The starting design is an antibody Fv modelled against the C-terminal domain of an RNA polymerase alpha subunit from Chitinophagaceae. Its heavy chain lies against a target loop and helix, with the light chain reaching neighbouring helical surface. All structures and binding outcomes here are computer predictions, not measurements.

Target: MDRYAPDIIHIQRSIAHFDLKKCQALAGWLAGHIQAMEIDKQLYKVSIEQLNLSTRALHVLRYNDIITIGQLLKKAVNWDDIKVLKGAGEKVLNEIKQKVDELRQTQ

Starting design: VH: QVQLLESGAVLARPGTSVKISCKASGFTITNYAIHWVKQRPGQGLEWIGGNINSDGKIMYDPKFQGRVTITADTSTSTVFMELSSLRSEDTAVYYCAREFIKFLKYWGQGTLVTVSS VL: DIQMTQSPSSLSASVGDRVTITCKASQDIDFFLSWYQQKPEKAPKSLIYYTNRLADGVPSRFSGSGSGTDYTLTISSLQPEDFATYYCLQGYGYPFTFGGGTKVEIK

In silico complex, binder last:
């Protein structure tokens, strides 16, 4: 129960000298990585057209190569990655955020 | 909290019209599809119509086409369904429901419309 | 229009029984099948969406399965509170269409 696998022990040794700021950054990245791994794989088969988005919001997502709900959720693990989508204005971002927030509640 | 609150029961005469309201809270009504569902006493559920995207396109079941009108008032977060030329078979409970991912996730409490001569 | 044939129209079962309810679509509906529970004089309550996903707060004894035209709701161990009428809904195409309903009575 309290024994770690060898590859985990190697990582622990590699990060043992990190200061608090680096540890917090790594923890944040790992939390996001886990969140992405927990996305239901079937959602990568479901079109973003199922979200009742406006034509403009659909265009923004498609232009940025986001065409499935799984891809959207993966991109939205870090909201800053959605905020920088080419063509995304405030109204589109608010629309997308509302859908993403509800998708996370139903997961 | 998402909530849908429908208007009160209506007693109407044949040939008249009724307009039912569905007041939404906890979400932006222009970002979601809101549908209307009919249930006659002791009968099953029947889809009437609803908006199908955030651009405001509306679809109706052909059985109701021409007698039903779905509208919205974004300033009051309220969706309306108006049914005209009422008949006795229009006696039913009418539900509004908010869609998410092609299912009716949240439901109003229902509005009883009674049509009697 | 897509016709949904739900069976059986009614059934009686004992507490603890496994119950299955089926819906057959007149064409492929690509997993866009949801299930609802309705108790007398109450609004329907969503149980399952996209064939097999539990709605929020739905007990794990409820499950869904299916593909193409054939879909099934299963209650693994029937409880007294499961006395209700159950409906399927296809959301693949407009108009949306419900199955005829299944009334579950507990012996």
């Amino acid at each position: 129960m309290d024994r770690y696998a060898p590859d985990i022990i190697h990582i622990q040794r590699s990060i043992a000298h990190f200061d608090l700021k680096k540890c917090q950054a790594l923890a944040g990245w790992l939390a996001g990585h886990i969140q992405a791994m927990e996305i239901d794989k079937q959602l990568y088969k479901v079109s973003i057209e199922q979200l009742n988005l406006s034509t403009r919001a659909l265009h923004v997502l498609r232009y940025n190569d986001i065409i499935t709900i799984g891809q959207l959720l993966k991109k939205a693990v870090n909201w800053d990655d959605i905020k920088v989508l080419k063509g995304a204005g405030e109204k589109v971002l608010n629309e997308i955020k509302q859908k993403v927030d509800e998708l996370r509640q139903t997961q | 909290q998402v909530q849908l609150l429908e208007s009160g029961a209506v007693l109407a005469r044949p040939g008249t019209s009724v307009k039912i309201s569905c007041k939404a809270s906890g979400f932006t009504i222009t970002n979601y599809a809101i549908h209307w569902v009919k249930q006659r006493p002791g009968q099953g559920l029947e889809w009437i119509g609803g908006n199908i995207n955030s651009d405001g396109k509306i679809m109706y079941d052909p059985k109701f086409q021409g007698r039903v009108t779905i509208t919205a008032d974004t300033s009051t977060s309220t969706v309306f369904m108006e049914l005209s030329s009422l008949r006795s078979e229009d006696t039913a409970v009418y539900y509004c429901a908010r869609e998410f991912i092609k299912f009716l996730k949240y439901w109003g409490q229902g509005t009883l419309v009674t049509v009697s001569s | 229009d897509i016709q949904m044939t739900q069976s059986p129209s009614s059934l009686s079962a004992s507490v603890g029984d496994r119950v299955t309810i089926t819906c057959k679509a007149s064409q492929d509906i690509d997993f866009f099948l949801s299930w609802y529970q309705q108790k007398p004089e109450k609004a329907p309550k969503s149980l399952i969406y996209y064939t097999n996903r539990l709605a929020d707060g739905v007990p794990s004894r409820f499950s869904g399965s299916g593909s193409g035209t054939d879909y099934t709701l299963t209650i693994s161990s029937l409880q007294p509170e499961d006395f209700a009428t159950y409906y399927c809904l296809q959301g693949y195409g407009y108009p949306f269409t419900f199955g005829g309903g299944t009334k579950v009575e507990i012996k």

Numbering is sequential along each chain. Each variant is compared with the reference, the best design so far.

## Variant 1

Heavy-chain Tyr32 rests on target Gln98 and Lys99 and hydrogen-bonds to Glu102, while heavy-chain Ile101 only grazes the target. Consider Tyr32Leu with Ile101Val. Do they raise, lower, or preserve predicted binding?

Result: They lower it sharply, leaving no reliable pose. Both side chains shrink, and either could be responsible.

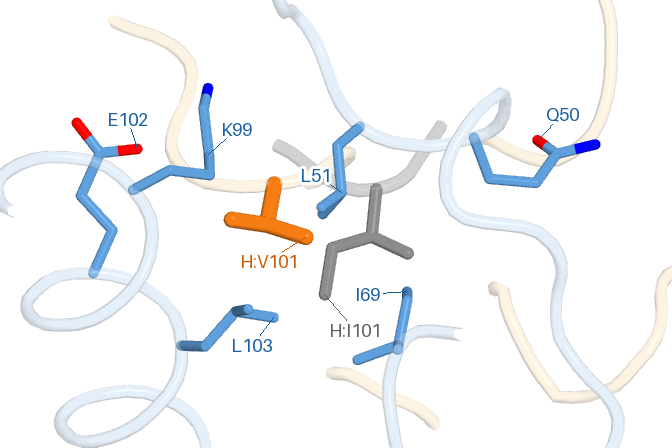
Heavy-chain Ile101Val near target Leu51 and Leu103, with the old side chain gray, the new one orange and target residues blue. Each close-up shows one of several predicted models, with close polar atoms joined by dashes; only those that persist from model to model count as bonds in the text.

## Variant 2

Heavy-chain Glu99 brushes target Gln50 and Asn52. Is predicted complex formation favoured or disfavoured by heavy-chain Glu99Asp with Tyr32His, which again replaces a partner of target Glu102?

Result: Strongly disfavoured, with no dependable placement. Both replacements have less reach, but their effects cannot be separated.

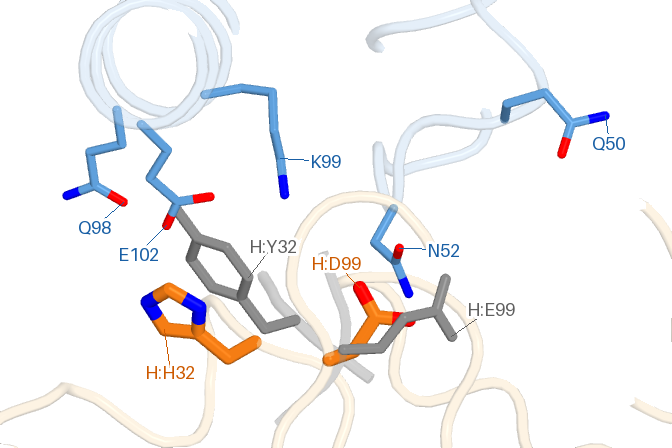
Heavy-chain Tyr32His and Glu99Asp near target Asn52, Gln98 and Glu102.

## Variant 3

Heavy-chain Asn31 touches target Glu95 and hydrogen-bonds to Gln98 and Lys99; light-chain Phe32 leans on target Gln50. Are heavy-chain Asn31Asp and light-chain Phe32Leu predicted to harm or help the complex?

Result: Very harmful; the docking becomes uncertain. Aspartate may be repelled by target Glu95, and leucine offers less surface than the ring.

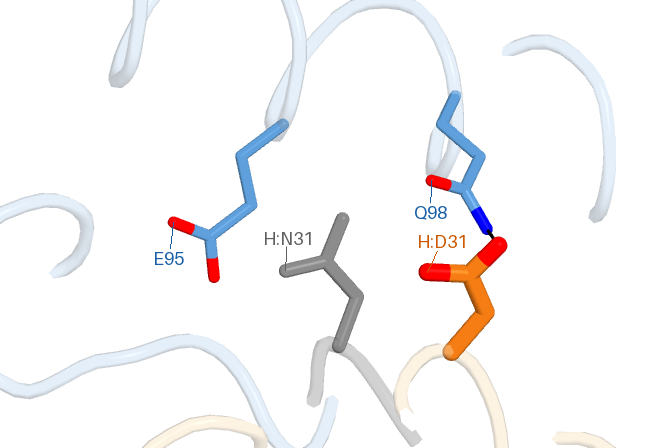
Heavy-chain Asn31Asp beside target Glu95 and Gln98.

## Variant 4

Heavy-chain Arg98 forms a salt bridge with target Glu102. Consider heavy-chain Arg98Tyr, again with light-chain Phe32Leu beside target Gln50. Does predicted binding rise, fall, or hold?

Result: It falls steeply, and no convincing pose emerges. Tyrosine cannot supply the positive charge, though the light-chain substitution may also contribute.

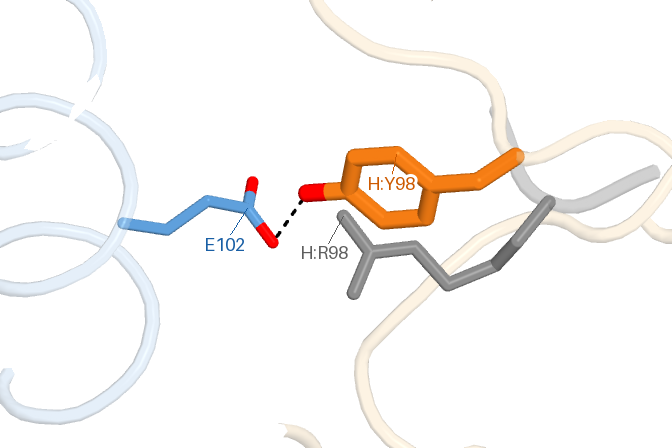
Heavy-chain Arg98Tyr beside target Glu102.

## Variant 5

Heavy-chain Lys105, like Arg98, pairs with target Glu102. Is the modelled complex favoured or disfavoured by heavy-chain Arg98Ile with Lys105Leu?

Result: Heavily disfavoured, with no trustworthy arrangement. Two hydrophobic side chains probably leave the glutamate's charge uncompensated.

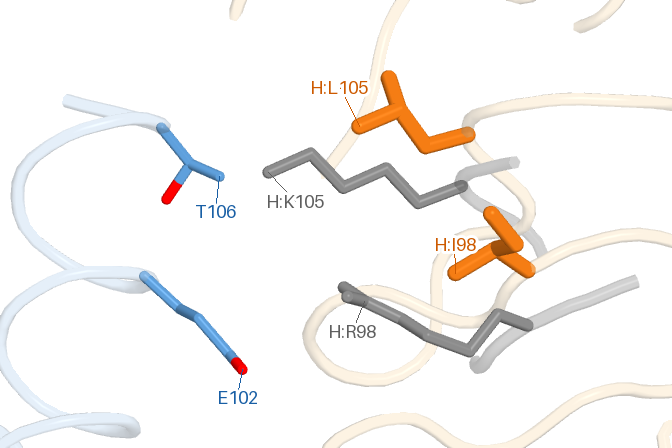
Heavy-chain Arg98Ile and Lys105Leu near target Glu102 and Thr106.

## Variant 6

Light-chain Tyr49, a framework residue, hydrogen-bonds to the backbone of target Thr106, and light-chain Phe32 meets target Gln50. Are Phe32Lys and Tyr49Asn harmful or helpful in the prediction?

Result: Severely harmful; the Fv finds no clear position. Two aromatic surfaces disappear, and asparagine is probably too short to make the same bond.

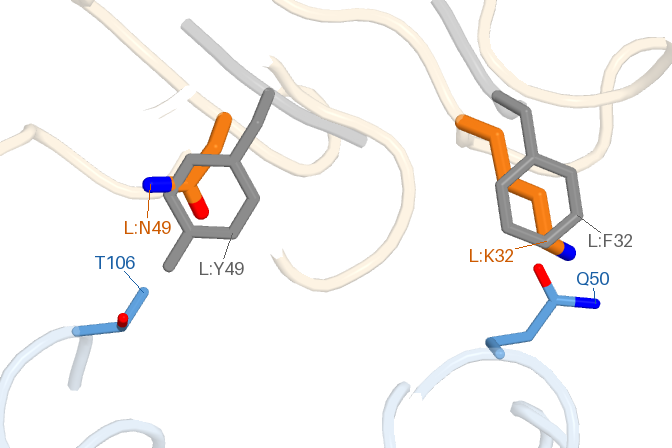
Light-chain Phe32Lys and Tyr49Asn near target Gln50 and Thr106.

## Variant 7

Heavy-chain Lys102 lies against target Gln50, while light-chain Asp30 has no lasting target contact. Consider heavy-chain Lys102Arg with light-chain Asp30Asn. What happens to predicted binding?

Result: It rises, and this variant becomes the reference. Heavy-chain Arg102 hydrogen-bonds to target Gln50, plausibly because its guanidinium group offers more donors. Light-chain Asn30 stays clear, but light-chain Phe31 gains contact with target Ile39 and Gln42, and light-chain Tyr50 with target Ile39. Either substitution could account for the gain.

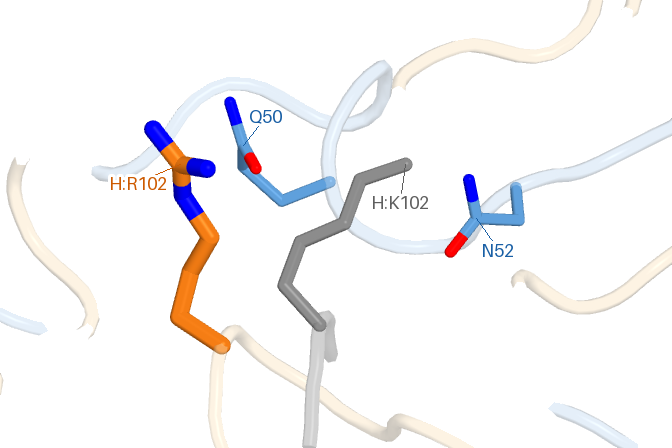
Heavy-chain Lys102Arg beside target Gln50 and Asn52.

## Variant 8

Light-chain Phe31 now covers target Ile39 and Gln42; heavy-chain Tyr32 still touches target Gln98, Lys99 and Glu102. Is predicted complex formation favoured or disfavoured by heavy-chain Tyr32Leu with light-chain Phe31Ile?

Result: Favoured, and both are carried forward. The pose shifts, and light-chain Ile31 adds target Leu43 to its contacts, suggesting that a branched aliphatic side chain fits this helix well. Heavy-chain Leu32 makes no stable contact. Heavy-chain Ile101 gains target Leu51 and Glu102, while heavy-chain Phe100 loses target Leu51 and Leu103.

Tyr32Leu also appeared in variant 1, so its effect seems to depend on the accompanying residues.

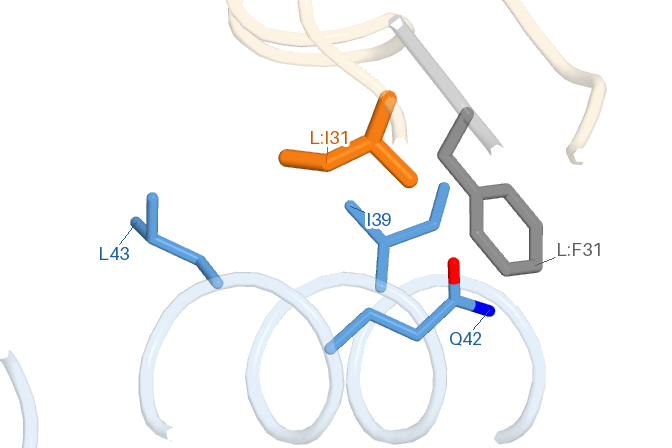
Light-chain Phe31Ile against target Ile39, Gln42 and Leu43.

## Variant 9

Light-chain Phe32 now sits on target Leu43 and Val46, and heavy-chain Ile52 just skims target Asn52. Do heavy-chain Ile52Leu and light-chain Phe32Tyr harm or help the modelled complex?

Result: They harm it greatly, leaving the pose unresolved. A hydroxyl may suit this hydrophobic patch poorly, though the leucine's different branching could also matter.

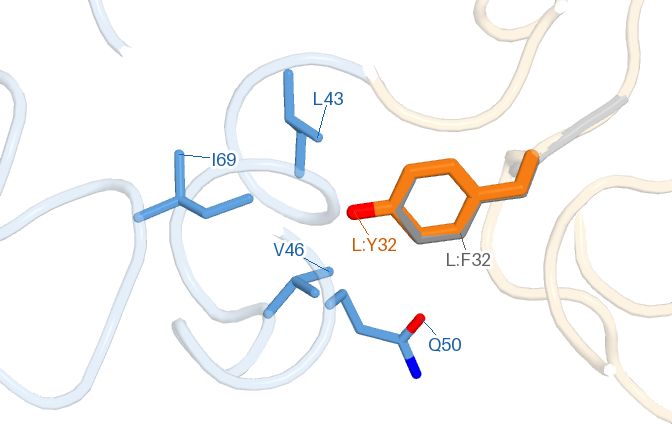
Light-chain Phe32Tyr, laid onto the reference's pose, near target Leu43 and Val46.

## Variant 10

Heavy-chain Ile29 has no persistent target contact, whereas light-chain Ile31 meets target Ile39, Gln42 and Leu43. Consider heavy-chain Ile29Phe with light-chain Ile31Asn. Is predicted binding raised, lowered, or preserved?

Result: Much lowered, without a credible pose. Polar asparagine is probably a poor partner for this largely hydrophobic surface, and phenylalanine might disturb its own loop.

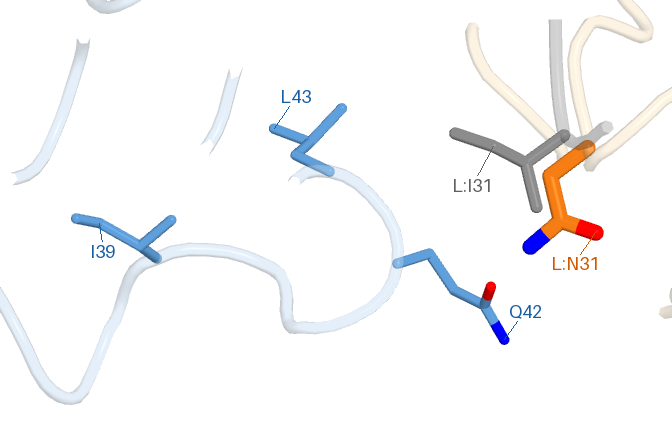
Light-chain Ile31Asn beside target Ile39, Gln42 and Leu43.

## Variant 11

Heavy-chain Asp55 touches target Ser54 and hydrogen-bonds to both backbone and side chain of Thr55. Light-chain Asn52 rests on target Ile39. Does the prediction favour or disfavour heavy-chain Asp55Phe with light-chain Asn52Asp?

Result: It strongly disfavours them, and no firm placement remains. Phenylalanine cannot accept those hydrogen bonds, and a new charge beside target Ile39 may add to the cost.

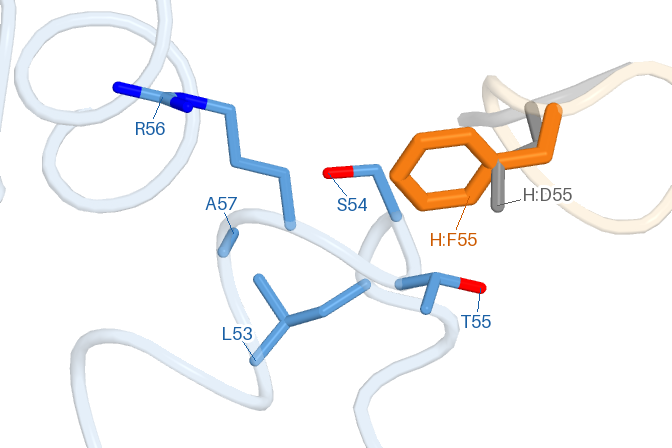
Heavy-chain Asp55Phe, laid onto the reference's pose, near target Ser54 and Thr55.

## Variant 12

Light-chain Asn30 lightly touches target Gln42 and Val46. Is light-chain Asn30Gly with heavy-chain Asp55Tyr, at the position bonded to target Thr55, predicted to be harmful or helpful?

Result: Very harmful. Heavy-chain Tyr55 hydrogen-bonds to target Glu95 but loses Thr55, and heavy-chain Ser54 loses its backbone bond to target Asn52. Light-chain Gly30 sits clear, and neighbouring packing on target Ile39 and Leu43 thins. Aspartate's grip on the start of a target helix seems hard to replace, though glycine may also loosen its loop.

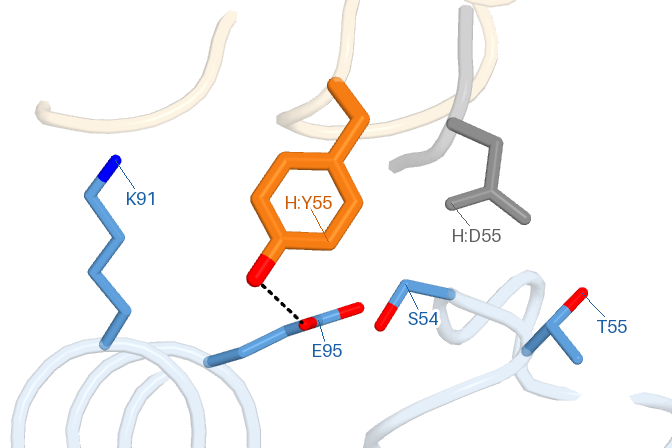
Heavy-chain Asp55Tyr near target Ser54, Thr55 and Glu95.

## Variant 13

Heavy-chain Arg98 still pairs with target Glu102, and light-chain Ile31 covers target Ile39, Gln42 and Leu43. Consider heavy-chain Arg98Asn with light-chain Ile31Leu. Does predicted binding rise, fall, or hold?

Result: It falls a long way. Light-chain Leu31 keeps the same partners, while heavy-chain Asn98 has no steady hold on the target. The lost salt bridge is the likelier cause, although packing on target Leu43 and Leu51 also thins.

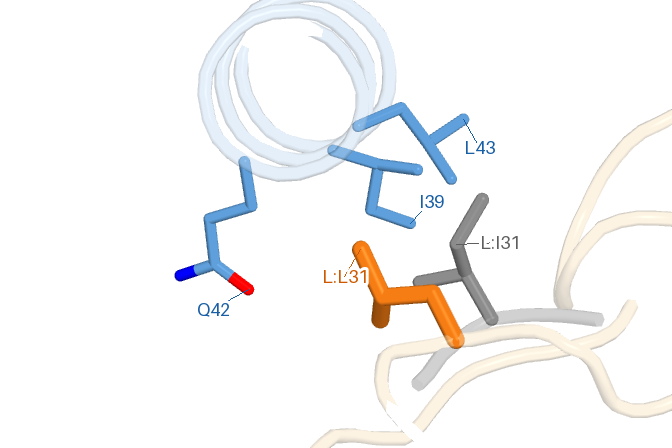
Light-chain Ile31Leu against target Ile39, Gln42 and Leu43.

## Variant 14

Light-chain Arg53 forms a salt bridge with target Asp40 and bonds to the backbone of Leu103; light-chain Tyr92 grazes target Gln50. Is the modelled complex favoured or disfavoured by Arg53Tyr with Tyr92Asn?

Result: Strongly disfavoured. Light-chain Tyr53 hydrogen-bonds to target Asp40 and touches Thr106 and Gln107, while light-chain Asn92 remains marginal. These neutral contacts probably cannot replace the charge pair.

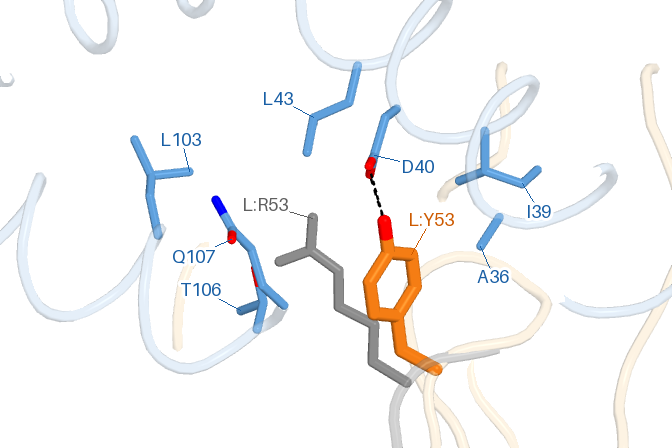
Light-chain Arg53Tyr near target Asp40, Thr106 and Gln107.

## Variant 15

Heavy-chain Phe100 now leans only on target Glu102, and light-chain Asn52 on target Ile39. Are heavy-chain Phe100Leu and light-chain Asn52Ile predicted to harm or help?

Result: Helpful, giving a new reference. Heavy-chain Leu100 keeps target Glu102, and both it and heavy-chain Ile101 reach target Thr106. Light-chain Ile52 spans target Gln35 and Ile39, though light-chain Thr51 loses its contact with the latter. Both aliphatic replacements plausibly fit their helices better, but neither is tested alone.

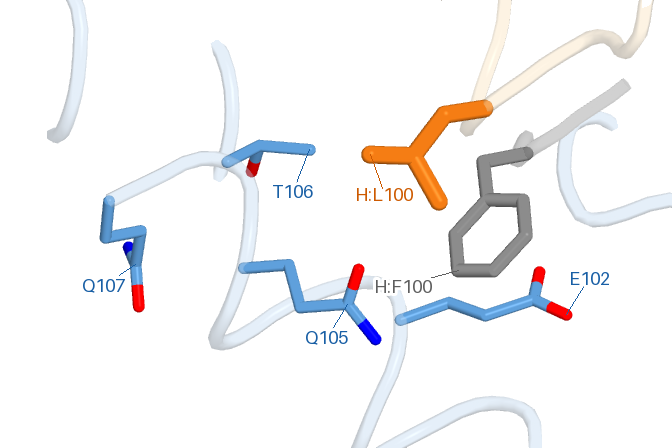
Heavy-chain Phe100Leu beside target Glu102 and Thr106.

## Variant 16

Heavy-chain Ser54 hydrogen-bonds to target Glu95 and the backbone of target Ser54. Heavy-chain Ile101 nestles among target Leu51, Lys99, Glu102, Leu103 and Thr106. Consider Ser54Asn with Ile101Leu. Do they raise, lower, or preserve predicted binding?

Result: They lower it. Heavy-chain Asn54 keeps the bond to target Glu95 and makes a backbone bond with target Asn52. Heavy-chain Leu101 misses target Lys99 and Thr106, and heavy-chain Leu100 also loses the latter. Isoleucine's shape may fill this site better, though the asparagine could share the blame.

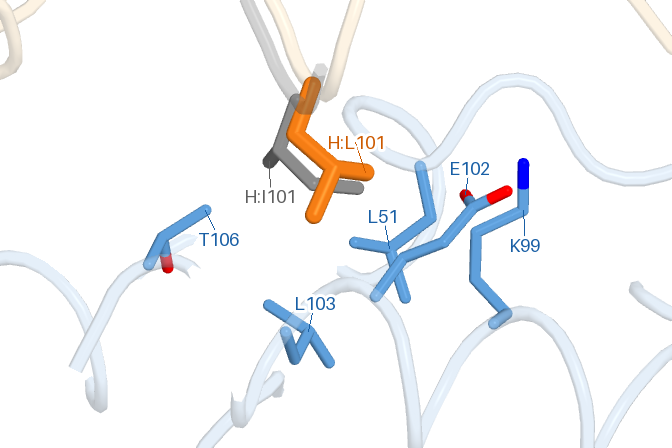
Heavy-chain Ile101Leu among target Leu51, Lys99, Glu102, Leu103 and Thr106.

## What the predictions favour

The best design is variant 15, with a confidently modelled interface and far better predicted binding than the start. It carries heavy-chain Tyr32Leu, Phe100Leu and Lys102Arg, and light-chain Asp30Asn, Phe31Ile and Asn52Ile.

Final design: VH: QVQLLESGAVLARPGTSVKISCKASGFTITNLAIHWVKQRPGQGLEWIGGNINSDGKIMYDPKFQGRVTITADTSTSTVFMELSSLRSEDTAVYYCARELIRFLKYWGQGTLVTVSS VL: DIQMTQSPSSLSASVGDRVTITCKASQDINIFLSWYQQKPEKAPKSLIYYTIRLADGVPSRFSGSGSGTDYTLTISSLQPEDFATYYCLQGYGYPFTFGGGTKVEIK

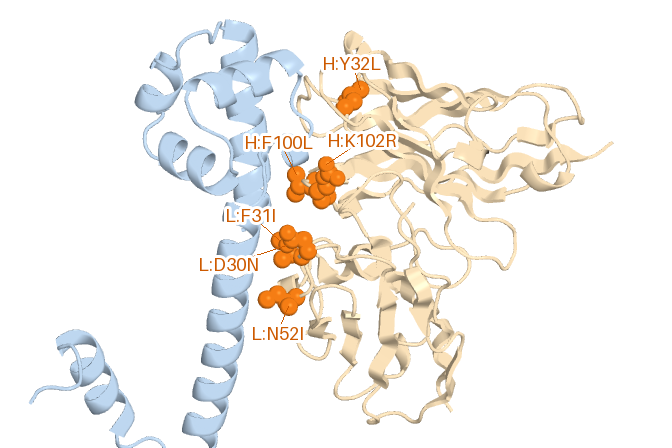
The final complex, with the target pale blue, the binder pale orange and side chains that differ from the start as orange spheres.

Because substitutions came in pairs, lessons about single positions are inferences. The predictions favour positive partners for two target acids: heavy-chain Arg98 for Glu102 and light-chain Arg53 for Asp40. They also favour well-fitted hydrophobic packing. Light-chain Ile31, Phe32 and Ile52 cover the patch around target Ile39, Leu43 and Val46, while heavy-chain Leu100 and Ile101 together span target Leu51, Glu102, Leu103 and Thr106.

Hydrogen bonds complete the interface, from heavy-chain Asp55 to target Thr55, heavy-chain Arg102 to target Gln50, and light-chain Tyr49 to the backbone of target Thr106.

The predictions argue against neutral replacements for the salt-bridging arginines, aromatic rings at heavy-chain position 55, and added polarity against the hydrophobic patch. Even conservative changes at heavy-chain Ile101 and light-chain Phe32 appear only in variants predicted to bind less well.